# Designing a minibinder against a Methanosarcina PIN domain protein

The target is a ribonuclease PIN domain-containing protein from Methanosarcina.

Target sequence: MDYYTKREKRRKMTSYIADSAVFIMGNCNVDSSLLITVPSVVDELKSRDAVLRFDLAKEGGLRVEWPEPEMVKEVREKAEQTRDSEELSKTDLEILAKALEHRETAVLLTDDYAVQNVAVQLGIQVKPIAQKKIKDVLIWQKQCIGCKKTFEKGDECPICGSPLKKKRKKRLKSKSHQES

Starting binder: MSELEREIARLRAEADREYDDFMRRYGGSDPRLVEKMEILHRLALEKIEDARAGELWPNEGPSEEERIVALRAFMGPVLRLMRRVARRAEAQQ

Predicted starting complex, target first:
Amino acid sequence: MDYYTKREKRRKMTSYIADSAVFIMGNCNVDSSLLITVPSVVDELKSRDAVLRFDLAKEGGLRVEWPEPEMVKEVREKAEQTRDSEELSKTDLEILAKALEHRETAVLLTDDYAVQNVAVQLGIQVKPIAQKKIKDVLIWQKQCIGCKKTFEKGDECPICGSPLKKKRKKRLKSKSHQES
Amino acid sequence: MSELEREIARLRAEADREYDDFMRRYGGSDPRLVEKMEILHRLALEKIEDARAGELWPNEGPSEEERIVALRAFMGPVLRLMRRVARRAEAQQ
Repeated sequence: MDYYTKREKRRKMTSYIADSAVFIMGNCNVDSSLLITVPSVVDELKSRDAVLRFDLAKEGGLRVEWPEPEMVKEVREKAEQTRDSEELSKTDLEILAKALEHRETAVLLTDDYAVQNVAVQLGIQVKPIAQKKIKDVLIWQKQCIGCKKTFEKGDECPICGSPLKKKRKKRLKSKSHQES
Repeated sequence: MSELEREIARLRAEADREYDDFMRRYGGSDPRLVEKMEILHRLALEKIEDARAGELWPNEGPSEEERIVALRAFMGPVLRLMRRVARRAEAQQ
């Protein structure tokens, strides 16, 4: 399959609705011309990296579109039925609504469990964003700055009383099939 | 040299050239523009490594041709924005 044929097939079949995490994490390799997001996602981008990734996506063809109010209403009603409504932000409702508008041809990119749950109930196709880091899943632990021992949680070392600081723990691709 | 490695080398050289030229001329200028250029260059190099390693979502096990297409689709915008940053720095002098 040559470049033109593959490119046109993707554009006809699939667009991607981007959650804020697409820009915050930077591990999504989707062609920006297939990306759609909503203004409230743009408003959530605070770090310089995230803003720049958004600017790059815009340069590559990303569209920013308001969701239809009727779709937002439908999403809100579904979220109440599934008891996920308190877990969803205004932004979550709007990306779900935009994805609902394009349900037949779109994939919603999100790692948020509540958003995924509502999307499935609405028949929206969903994919997680974190696939770029398949080899190294970022797992956080706490490390004592004094004695260097590591712990799963807490703010103080139970051994020496020094503060615990968040430290990255390297892990293989996802927790599936790896020994603890 | 494979077609993928040749394209990587070409795009790497172009990104490095934009970065080096900017830092030589404007590295002591507006720190916001300097930081933006540094981030763009880092993102370019990271994408190149993804393409070399075949870690180009959403395709599992992408062919060399698919990796070249994805790399170009990302690098074009990056290089254009790097040039825009350089033009903005020039205009501020």

All structures and binding effects described here are computed, and none is measured.

## Helices 2 and 3

What does Glu65Leu, in helix 3, do to the starting binder? Computed binding stays about level, so the start remains the running best. The pose shifts, but neither glutamate nor leucine makes a lasting contact with the target.

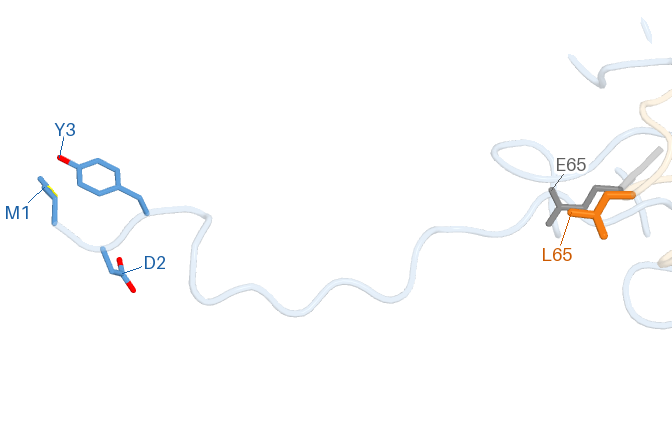
Glu65Leu with target Met1, Asp2 and Tyr3, showing the old side chain in gray, the new in orange and the target's residues in blue. These views use one predicted model apiece and draw its polar contacts as dashes; the text goes by what most predictions agree on, which may be fewer bonds.

How does Val78Ala, also in helix 3, fare? It is predicted to boost binding greatly and is carried forward. Valine rests against target Leu56, whereas alanine only grazes it. The pose shifts and binder Leu81 gains contact with target Glu59, suggesting that a smaller side chain lets the helix settle more favorably.

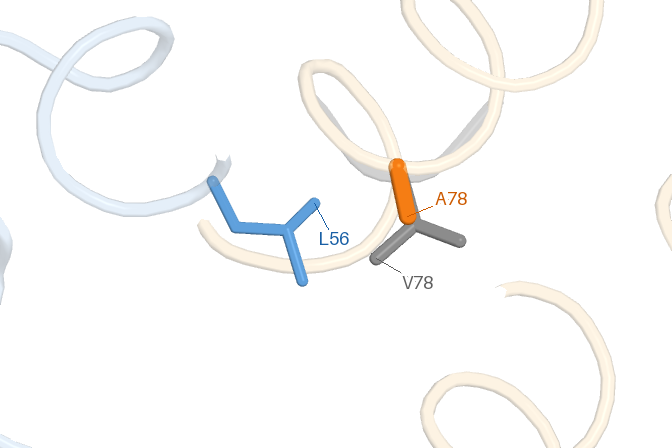
Val78Ala with target Leu56.

What follows from Arg42Lys in helix 2? The design scores about even with the running best and is set aside. Both positive side chains form a salt bridge with target Asp49. Lysine avoids arginine's close approach to the like-charged target Arg53, with no evident benefit.

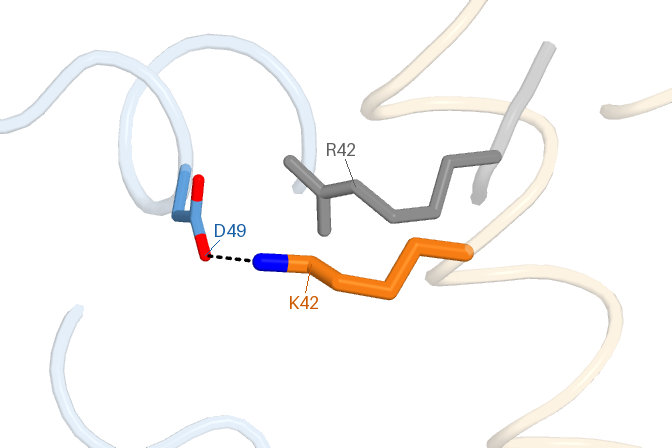
Arg42Lys with target Asp49.

What happens with Leu81Pro in helix 3? The modelled interaction gets far weaker, and leucine stays. It lies against target Asp55, Leu56 and Glu59, while the proline design cannot be placed reliably. Proline lacks the backbone hydrogen needed for helical hydrogen bonding, so it may distort the helix besides removing that packing.

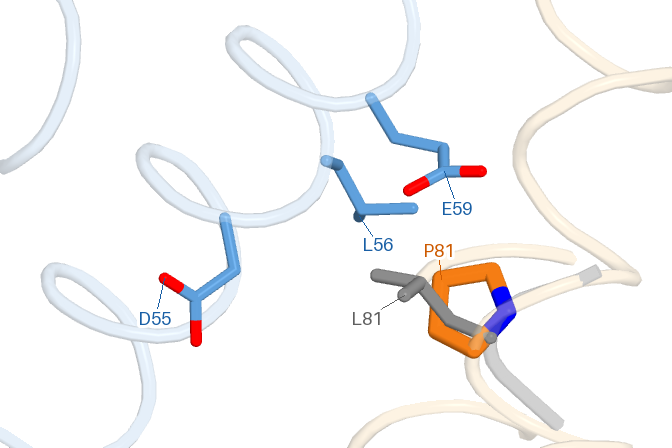
Leu81Pro laid onto the earlier design's pose, with target Asp55, Leu56 and Glu59.

How does Leu40Lys, in helix 2, compare? It scores far below the running best and is dropped. Leucine meets target Leu56 in a nonpolar contact, but with lysine no dependable binding arrangement emerges. Burying a charge here is probably costly.

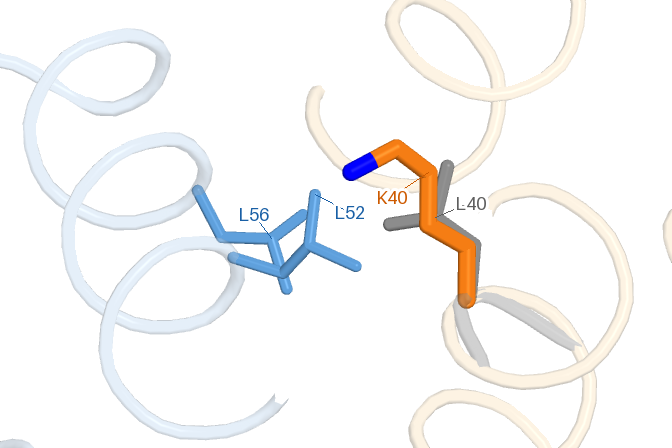
Leu40Lys laid onto the earlier design's pose, with target Leu52 and Leu56.

What is the effect of Pro77Trp in helix 3? Computed binding goes down, so proline remains. Both residues touch target Glu59 and Gly60, but with tryptophan the pose shifts and binder Leu81 loses contact with target Glu59. The bulky ring may keep the helix from sitting as closely.

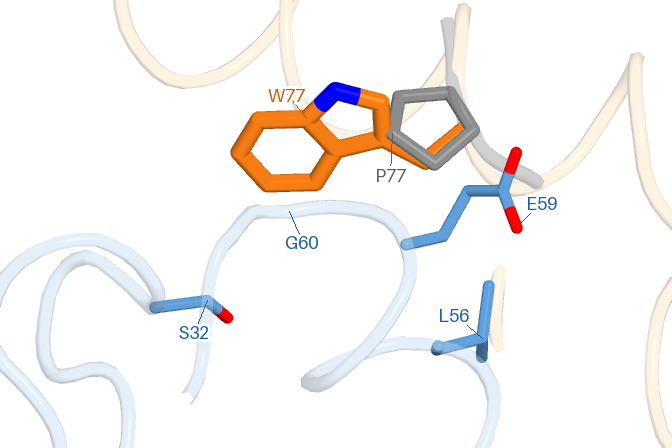
Pro77Trp with target Ser32, Leu56, Glu59 and Gly60, the old binder laid onto the new pose.

Where does Arg42Phe, in helix 2, stand? Predicted binding is essentially unchanged, and arginine is retained. The bridge to target Asp49 disappears, and in a shifted pose phenylalanine meets target Asp136, Val137, Leu138, Arg168 and Arg171. Binder Glu35 and Glu38 gain contacts too, while binder Leu43 leaves target Arg53. These gains and losses may cancel.

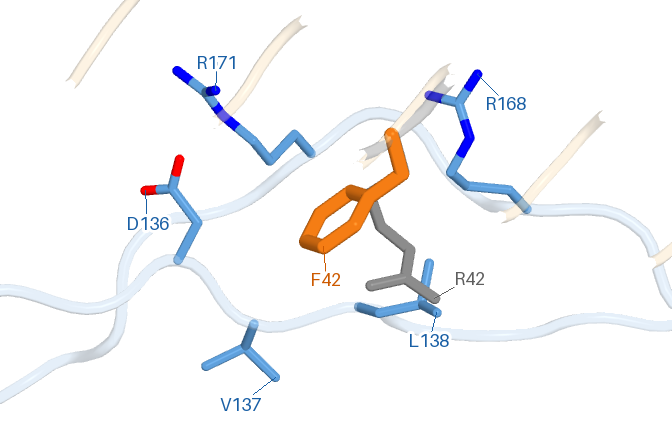
Arg42Phe with target Asp136, Val137, Leu138, Arg168 and Arg171, the old binder laid onto the new pose.

What about Leu40Asp in the same helix? This design is predicted to bind far more weakly and is discarded. Where leucine touches target Leu56, aspartate leaves the binder's placement uncertain. Both charges fare poorly at this position, which suggests a need for a hydrophobic side chain.

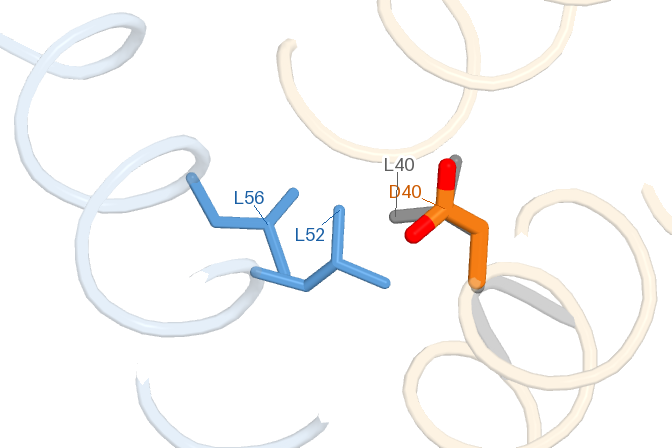
Leu40Asp laid onto the earlier design's pose, with target Leu52 and Leu56.

## The loop between the helices

What does the loop mutation Trp57Phe do? The modelled interaction gets stronger, giving a new running best. Both rings contact target Cys28 and Lys127, but phenylalanine trades target Gln131 for Ile129 and Lys132, and its backbone hydrogen-bonds to that of target Asn29. Binder Pro58 also reaches target Lys127. The smaller ring plausibly lets the loop fit more snugly.

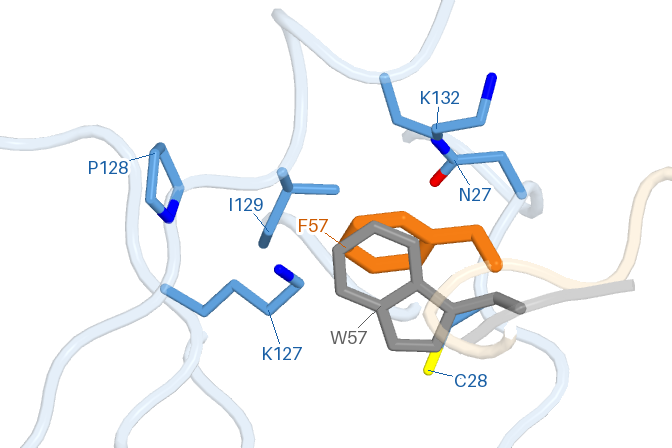
Trp57Phe with target Asn27, Cys28, Lys127, Pro128, Ile129 and Lys132, the old binder laid onto the new pose.

How does Glu55Gly, in the same loop, turn out? It is predicted to diminish binding and is not kept. Glutamate makes a backbone hydrogen bond to target Asn29 and a salt bridge with target Lys135, whereas glycine holds no stable contact. As the pose shifts, binder Leu56 and Phe57 lose their links to target Asn29, perhaps because glycine loosens the loop.

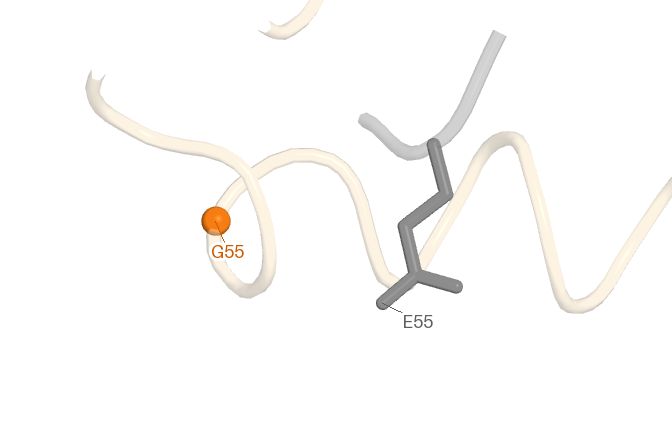
Glu55Gly, the old binder laid onto the new pose, with no target residue near enough to draw.

## Helix 2 and the adjoining loop

With Phe57 now in the binder, what does Arg42Lys do? Computed binding goes down this time, and arginine stays. The bridge to target Asp49 survives, but the pose shifts, separating binder Leu43, Glu55 and Leu56 from target Arg53, Lys135 and Asn29, respectively. Even a conservative mutation apparently depends on the rest of the interface.

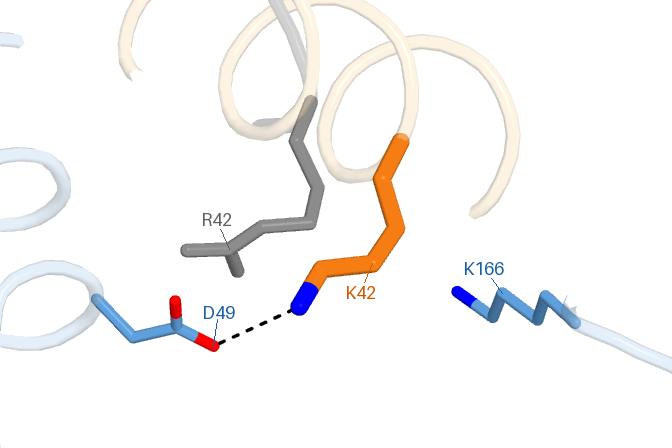
Arg42Lys with target Asp49 and Lys166.

What comes of Leu43Gln in helix 2? The design scores far below the running best, which stands. Leucine lies against target Arg53 and Leu56, while glutamine keeps only the latter contact. The pose shifts, and the binder's loop loses hydrogen bonds to target Asn29 and its bridge to target Lys135. Nonpolar packing here may help position the loop.

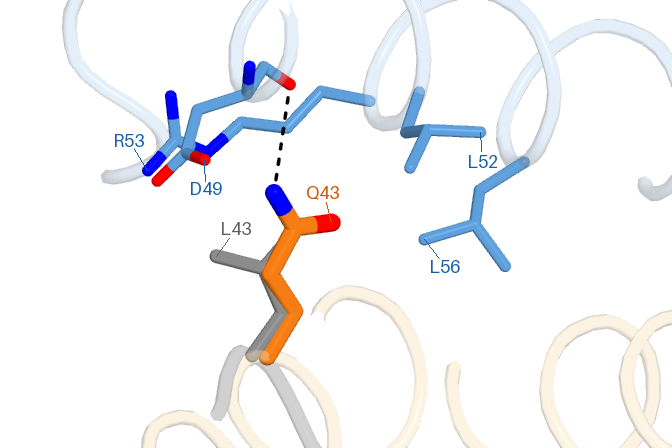
Leu43Gln with target Asp49, Leu52, Arg53 and Leu56.

How does the binder respond to Glu35Tyr in helix 2? Computed binding drops steeply, so glutamate remains. Tyrosine still touches target Arg48 but cannot replace glutamate's salt bridge to it. Binder Phe57 gains packing against target Asn29 and Val30 but loses its backbone hydrogen bond, and binder Glu55 and Leu56 also lose contacts. The missing charge and rearranged loop probably both contribute.

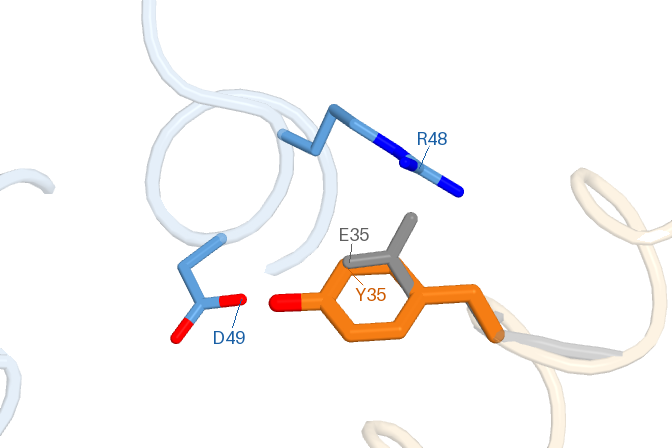
Glu35Tyr with target Arg48 and Asp49, the old binder laid onto the new pose.

What is the result of Leu56Asp in the binder's loop? The design is predicted to bind more weakly and is left behind. Leucine rests on target Asn29, while aspartate finds no consistent partner. In the shifted pose, binder Glu55 and Phe57 lose their hydrogen bonds to that asparagine, suggesting that leucine helps seat its neighbors.

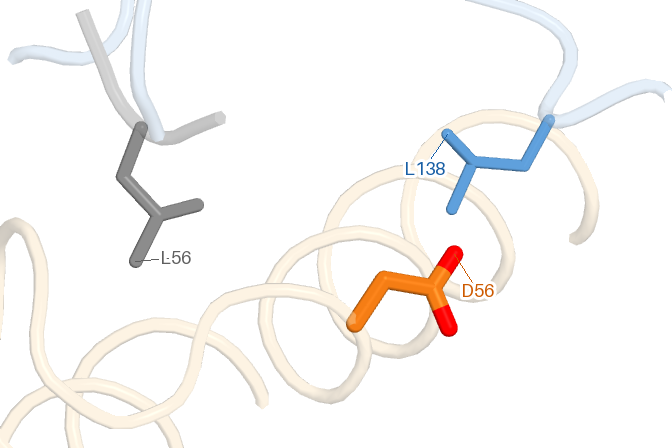
Binder Leu56Asp with target Leu138, the old binder laid onto the new pose.

What does Lys36Asp, in helix 2, change? Computed binding goes up, and this becomes the running best. Lysine only brushes target Leu52, whereas aspartate packs against it and forms a salt bridge with target Arg48, which binder Glu35 no longer does. In the shifted pose, binder Asp50 hydrogen-bonds to target Asn29 and binder Phe57 gains target Tyr16 and Asn29, although binder Glu55 and Leu56 each lose a contact. A negative charge likely suits the nearby arginine better.

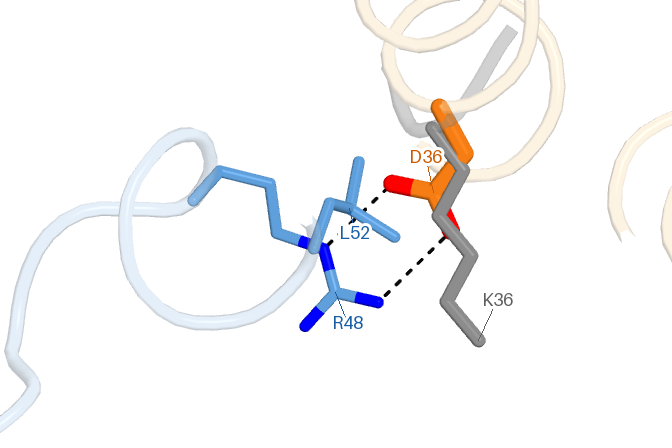
Lys36Asp with target Arg48 and Leu52.

Where does Glu46Thr, also in helix 2, land? The modelled interaction is about as strong as before, so the running best is unchanged. The pose shifts, but neither side chain engages the target steadily.

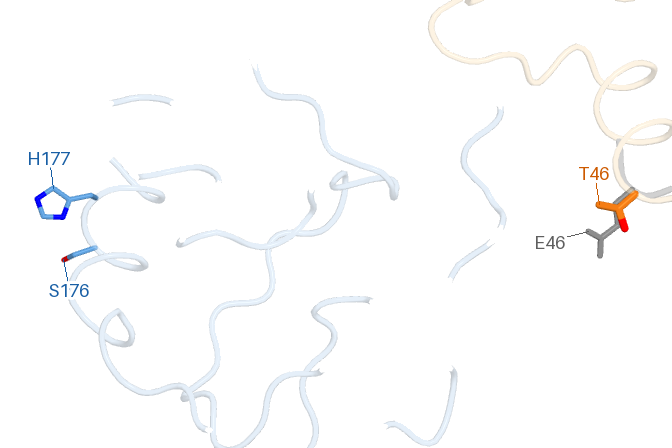
Glu46Thr with target Ser176 and His177.

## The whole interface

The best design overall carries Val78Ala, Trp57Phe and Lys36Asp. It is predicted to bind far more tightly than the start, and its interface is modelled with confidence.

Final binder: MSELEREIARLRAEADREYDDFMRRYGGSDPRLVEDMEILHRLALEKIEDARAGELFPNEGPSEEERIVALRAFMGPALRLMRRVARRAEAQQ

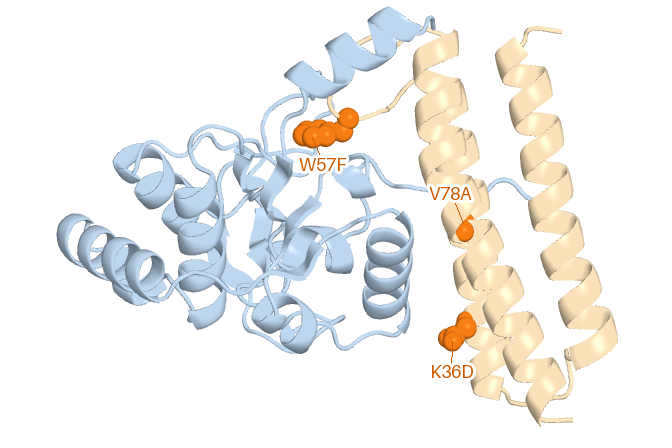
The final complex, with the target pale blue, the binder pale orange and side chains that differ from the start as orange spheres.

The predictions favor a hydrophobic face against target Leu52 and Leu56, supplied by binder Ile39, Leu40, Leu43, Phe74 and Leu81. Beside it, compact residues are preferred: alanine over valine at binder position 78, and proline over tryptophan at 77.

Around that face, they favor complementary charges. Acidic binder residues 35 and 36 meet target Arg48, and binder Arg42 pairs with target Asp49, though phenylalanine is tolerated there in an earlier design. Binder Arg80 and Arg84 pair with target Glu59, but no mutation tests them. In the binder's loop, near target Asn29, the preferred residues are Glu55, Leu56 and Phe57.

The computed results argue against a charge at binder position 40, a polar residue at 43, proline at 81, losing the acid at 35, glycine at 55, aspartate at 56, and lysine at 42 once Phe57 is present. The mutations at binder positions 46 and 65, which lack stable contacts, make little predicted difference.